A binder for this site on a DinB-like domain-containing protein from Bacteroidota must cope with mixed chemistry: on a largely helical surface, greasy leucines and isoleucines lie among acidic, basic and neutral polar side chains. The binder here is a nanobody, numbered sequentially like the target rather than by an antibody scheme. All structures and binding outcomes below are computed predictions, with no measurements behind them.

Target: MKKVAKENLIQLSGMLQLISKEQYTQNSEILSGSSVGQHIRHILEFYLLLVSGSFSGIISYDKRQRDKQIEENPLIALETIDRLLKGIDTLDLGQTVKFEGDFTTDGSHDNFTASSVGRELAYCIEHSIHHQAIIKAGLIGLGLSALTDEDFGVAYSTIRYRKNQCAQ

Starting nanobody: DVQLQASGGGSVQAGGSLRLSCVASQNLDSFFLFGWYRQVPGSQRERVALIGNVNTDYAGSVEGRFTISRDNAKNSIYLQMNNLKPEDSAVYYCRALSERIYWGQGTQVTVSS

Each step alters the reference, meaning the best design so far, and is compared with it.

## Step 1: Position 95

The first swap puts phenylalanine in place of the binder's Arg95, a CDR3 residue that forms salt bridges with the target's Glu79 and Asp82. The swap makes predicted binding much weaker and is dropped. No reliable bound pose emerges, plausibly because a nonpolar ring leaves the two carboxylates without a polar partner.

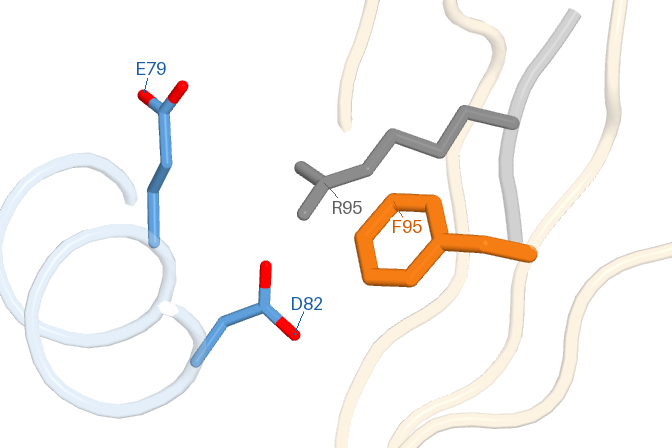
Phenylalanine in place of Arg95 near Glu79 and Asp82, with the old side chain gray, the new one orange and target residues blue. Here and below, any dashes link polar atoms that lie close in one sampled model; only those that persist from model to model count as bonds in the text.

## Step 2: Positions 51 and 95

The binder receives threonine in place of Ile51, which grazes the target's Leu75 from CDR2, and glutamine in place of the salt-bridging Arg95. Per the model, the pair probably leaves affinity about the same, so the reference stays. Thr51 remains peripheral, Gln95 hydrogen-bonds to Glu79, and the binder's Asp57 gains a salt bridge to the target's Lys21. A neutral hydrogen-bond donor apparently can serve at position 95, at least alongside Thr51.

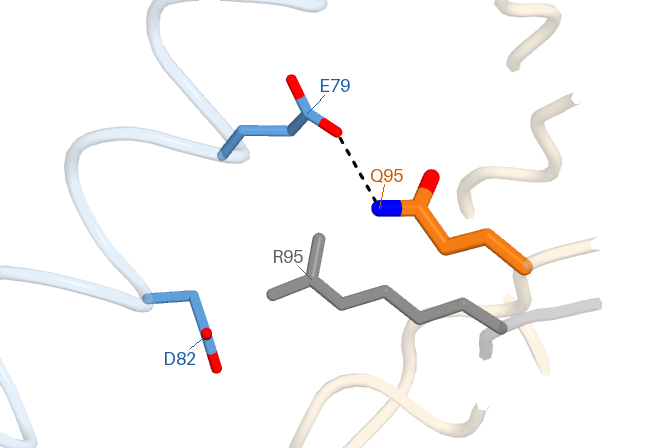
Glutamine in place of Arg95, with the target's Glu79 and Asp82.

## Step 3: Positions 32 and 55

Glycine goes in place of the binder's Phe32, which rests against the target's Gln17 from CDR1, and threonine in place of Asn55. This CDR2 asparagine hydrogen-bonds to the target's backbone at Ile19 and Lys21 and touches Ser20 and Leu75. The predicted result is a far poorer binder, with no dependable pose, and it is set aside. Losing either the ring or the amide could be responsible.

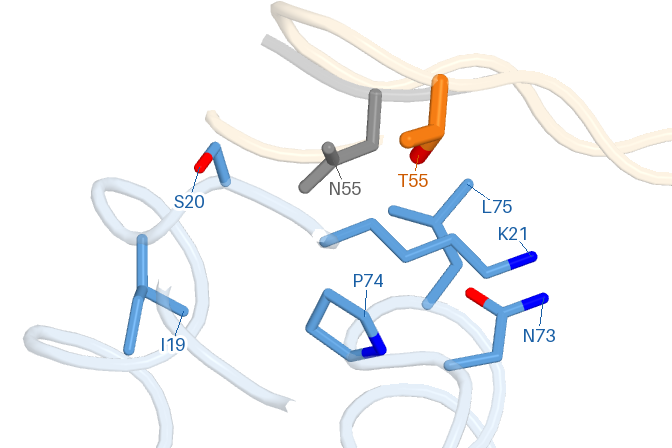
Threonine in place of Asn55, with target residues including Ile19, Ser20, Lys21 and Leu75.

## Step 4: Positions 32 and 55

The binder now takes histidine in place of Phe32, beside Gln17, and tryptophan in place of the backbone-binding Asn55. Put simply, the model has it sticking much less tightly, and neither swap is kept. The complex is too uncertain to read. Tryptophan may be too bulky against the target's loop, but the more polar ring at 32 could also matter.

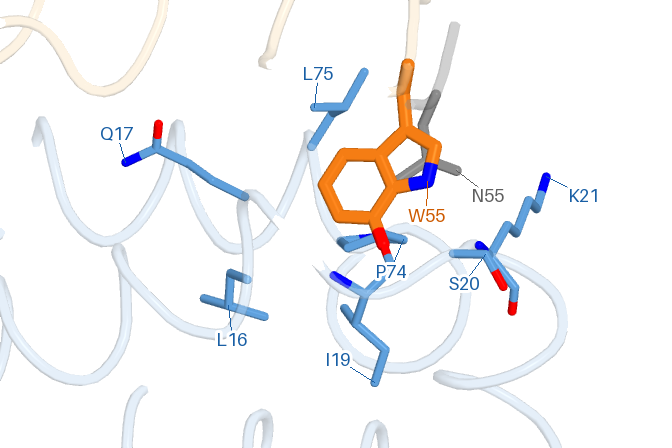
Tryptophan in place of Asn55, with target residues including Ile19, Ser20, Lys21 and Leu75.

## Step 5: Positions 54 and 57

In CDR2, tyrosine goes in place of Val54, which skims the target from Gln17 to Ser20, and histidine in place of Asp57, which hydrogen-bonds to the target's Asn73. This variant is expected to show far weaker binding than the reference and is discarded. With no trustworthy pose, crowding by tyrosine cannot be told apart from loss of the carboxylate.

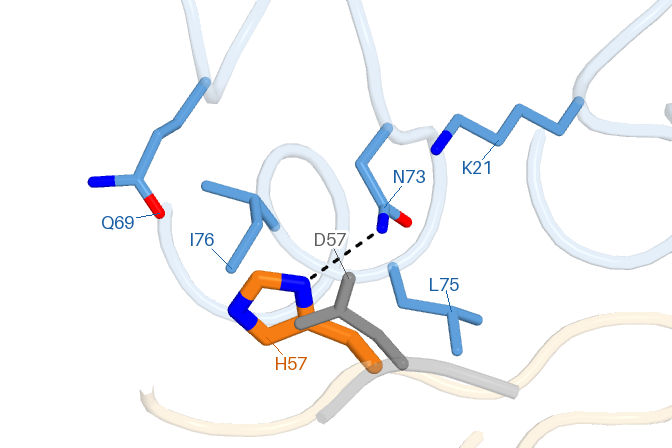
Histidine in place of Asp57, with target residues including Lys21, Gln69 and Asn73.

## Step 6: Position 51

This step puts leucine in place of the binder's Ile51, which only brushes the target's Leu75. Once it is introduced, the nanobody becomes a tighter binder in the prediction, and this design is the new reference. Leu51 makes no consistent contact with the target, so the contacts do not explain the gain.

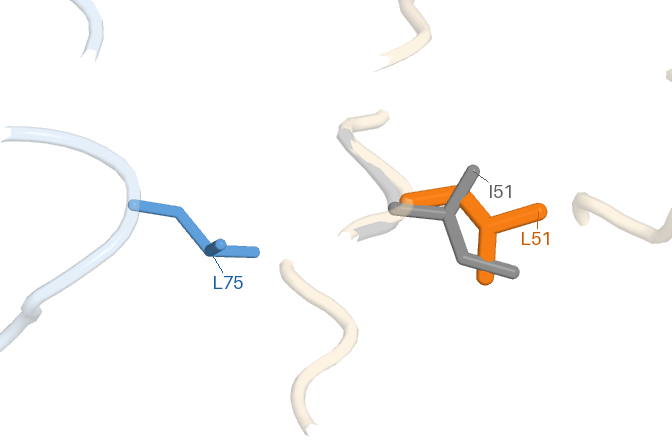
Leucine in place of Ile51, with the target's Leu75.

## Step 7: Position 32

Tryptophan goes in place of the binder's Phe32, which in the reference lies against the target's Gln17 and Leu78. The swap makes computed binding stronger and is carried forward. Trp32 keeps both contacts and reaches Ser13 and Ile81, while the binder's Glu99 now meets the target's Ile10. The larger ring probably covers more of this partly hydrophobic patch.

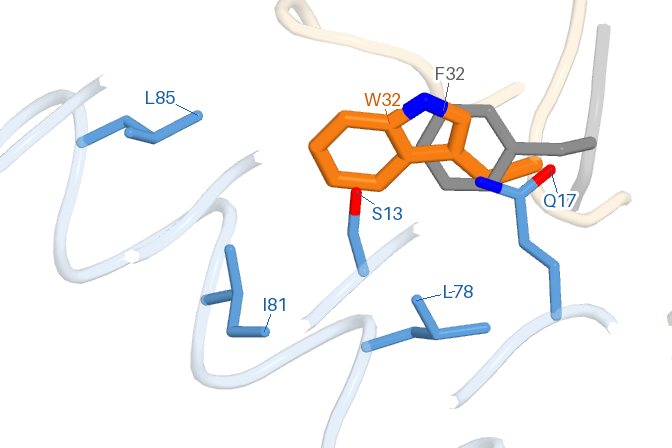
Tryptophan in place of Phe32, with the target's Ser13, Gln17, Leu78, Ile81 and Leu85.

## Step 8: Positions 53 and 101

The binder receives arginine in place of Asn53, a CDR2 residue just touching the target's Gln17, and alanine in place of Ile101, which leans on Asp82 from CDR3. Per the model, the pair probably boosts affinity, and both swaps join the reference. Arg53 hydrogen-bonds to Gln17, while Ala101 makes little contact. The binder's Arg95 pairs with Asp82, though it also lies near the like-charged Lys86. Arginine's longer reach may help, as may less hydrophobic bulk beside an acid, but neither swap is tested alone.

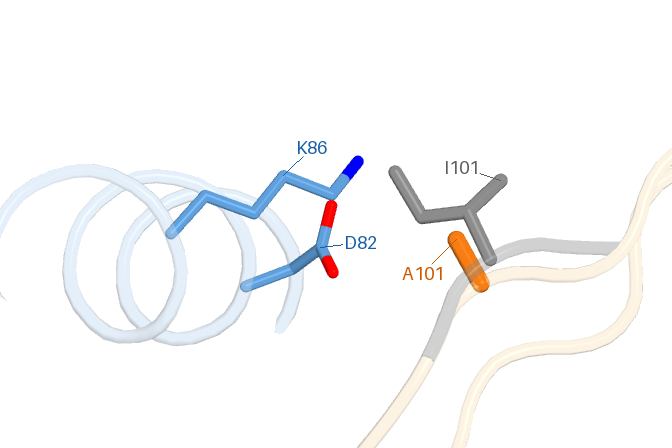
Alanine in place of Ile101, with the target's Asp82 and Lys86.

## Step 9: Position 52

Arginine goes in place of the binder's Gly52, a CDR2 residue in glancing contact with the target's Leu75. The prediction is a much poorer binder than the reference, which stands. No convincing pose is found, suggesting too little room here for a long side chain.

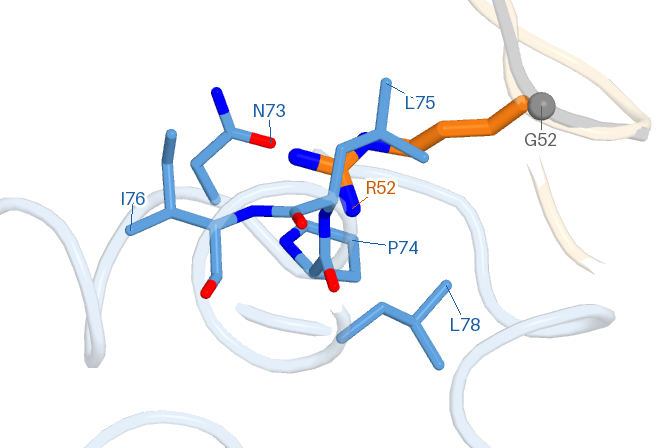
Arginine in place of Gly52, laid onto the earlier design's pose near target residues Asn73 to Ile76 and Leu78.

## Step 10: Position 32

This step puts phenylalanine back in place of the binder's Trp32, which spans the target's Ile10, Ser13, Gln17, Leu78 and Ile81. Put simply, the nanobody is predicted to stick about as tightly as before, and Trp32 stays. Phe32 reaches only Gln17 and Leu78, yet this seems sufficient here. The advantage of tryptophan in step 7 may therefore be modest or depend on the surrounding sequence.

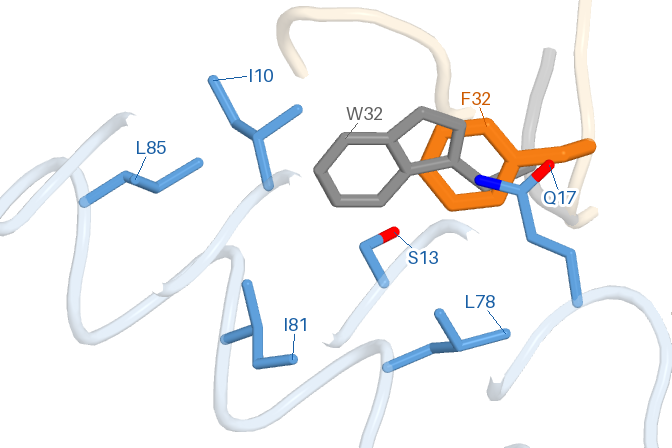
Phenylalanine in place of Trp32, with target residues including Ser13, Gln17, Leu78 and Ile81.

## Step 11: Position 52

Alanine goes in place of the binder's Gly52, at the edge of the target's Leu75. The variant is expected to bind more weakly than the reference and is not kept. Ala52 still only grazes Leu75, but Arg53 loses its hydrogen bond to Gln17, and Trp32 no longer reaches Ile81. Even a methyl group seems to shift the fit, perhaps because the loop needs glycine's small size or backbone freedom.

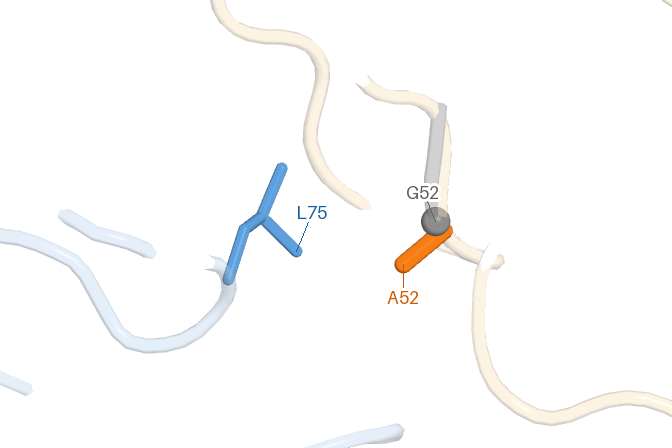
Alanine in place of Gly52, with the target's Leu75.

## Step 12: Positions 32 and 55

The binder takes histidine in place of Trp32, which covers the patch around Gln17 and Leu78, and valine in place of Asn55, which bonds to the target's backbone. With both introduced, it becomes a far weaker binder in the model, and the reference is unchanged. His32 touches only Gln17 and Leu78. Val55 still sits against Ser20, Lys21 and Leu75 but has no side-chain group for hydrogen bonding. Since Phe32 manages with the same contacts as His32, the lost bonds are a likely cause, although histidine's polarity may contribute.

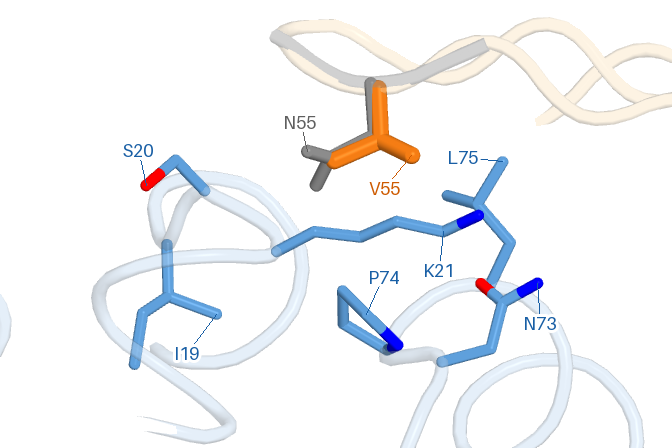
Valine in place of Asn55, with target residues including Ile19, Ser20, Lys21 and Leu75.

## Step 13: Positions 31 and 53

Tryptophan goes in place of the binder's Phe31, which brushes the target's Gln17 from CDR1, and isoleucine in place of Arg53, which hydrogen-bonds to that same glutamine. The swaps make modelled binding much weaker and are dropped. Trp31 finds no lasting contact, Ile53 merely skims Gln17 and Leu18, and the binder's Trp32 and Leu33 each lose some packing. The missing hydrogen bond may matter, or the larger ring may disturb CDR1.

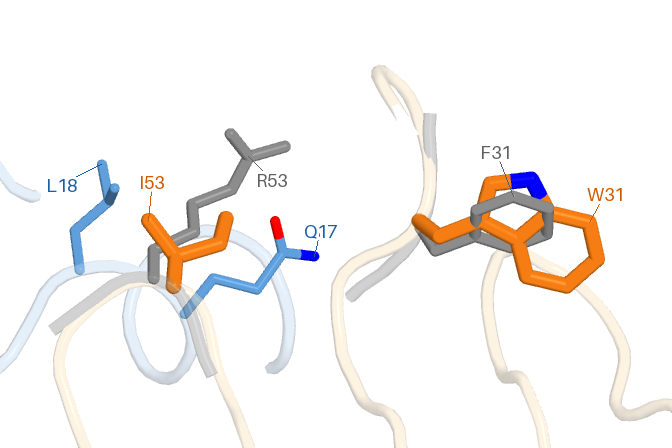
Isoleucine in place of Arg53 and tryptophan in place of Phe31, with the target's Gln17 and Leu18.

## Step 14: Positions 52 and 54

CDR2 receives tryptophan in place of Gly52, next to the target's Leu75, and phenylalanine in place of Val54, which now rests on Leu18. Per the model, the pair probably lowers affinity sharply, so neither is retained. No credible pose results. Crowding at 52 would agree with steps 9 and 11, leaving the effect of Phe54 unknown.

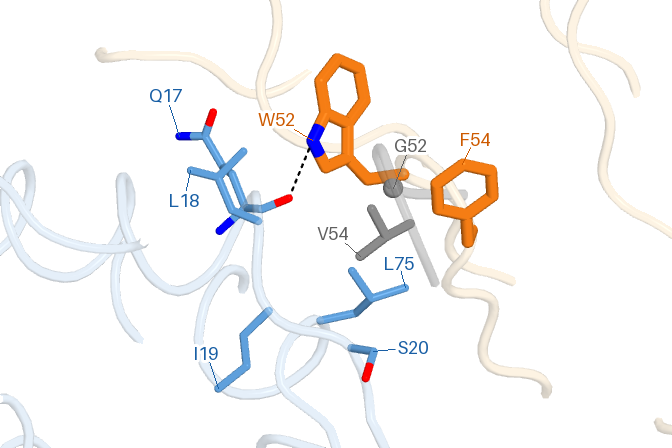
Tryptophan in place of Gly52 and phenylalanine in place of Val54, with the target's Gln17 to Ser20 and Leu75.

## Step 15: Position 33

Proline goes in place of the binder's Leu33, a CDR1 residue nestled against the target's Leu75 and Leu78. The prediction is a far poorer binder, and the reference holds. Pro33 touches both leucines, but neighboring Trp32 loses its packing against Ser13, Gln17 and Ile81, despite a new backbone hydrogen bond to Gln17. Proline's rigid ring probably reshapes the loop and displaces the tryptophan.

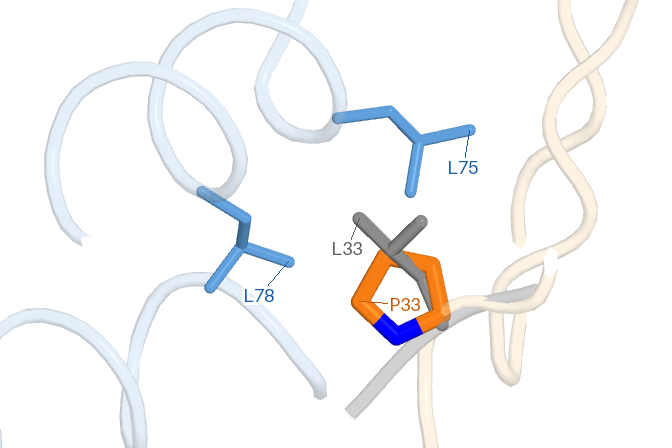
Proline in place of Leu33, with the target's Leu75 and Leu78.

## What the target wants

The best design is the reference from step 8, carrying Trp32, Leu51, Arg53 and Ala101. It is predicted to bind far better than the starting nanobody, with a confidently modelled interface.

Final nanobody: DVQLQASGGGSVQAGGSLRLSCVASQNLDSFWLFGWYRQVPGSQRERVALLGRVNTDYAGSVEGRFTISRDNAKNSIYLQMNNLKPEDSAVYYCRALSERAYWGQGTQVTVSS

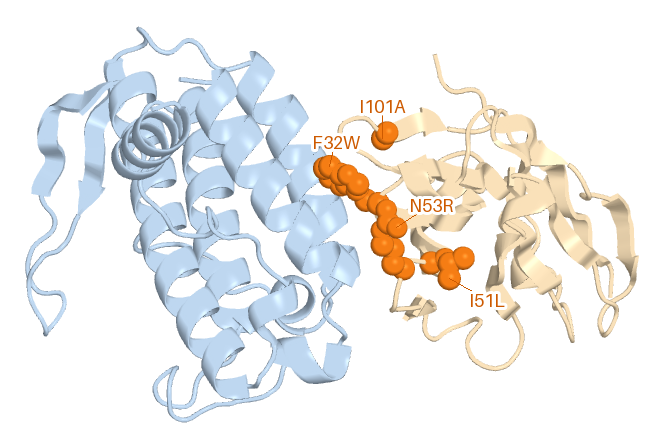
The final complex, with the target pale blue, the binder pale orange and side chains that differ from the start as orange spheres.

The predictions favor a large hydrophobic ring, tryptophan or phenylalanine, at binder position 32, over the target's Gln17 and Leu78. Leucine at 33 covers the target's Leu75 and Leu78. In CDR2 they favor leucine at 51, for reasons the contacts leave open, and glycine at 52. Arg53 reaching Gln17, Val54 on Leu18, Asn55 bonding to the target's backbone and Asp57 meeting Lys21 and Asn73 also appear suitable, though each is varied only together with another position.

The target's Glu79 and Asp82 call for a hydrogen-bond donor at binder position 95, such as arginine or possibly glutamine, while nearby position 101 can be small. The framework's Tyr37 and Arg47 also engage Glu79 but are untested. The predictions argue against phenylalanine at 95, proline at 33 and added bulk at 52, and more tentatively against giving up the polar bonds at 53 and 55.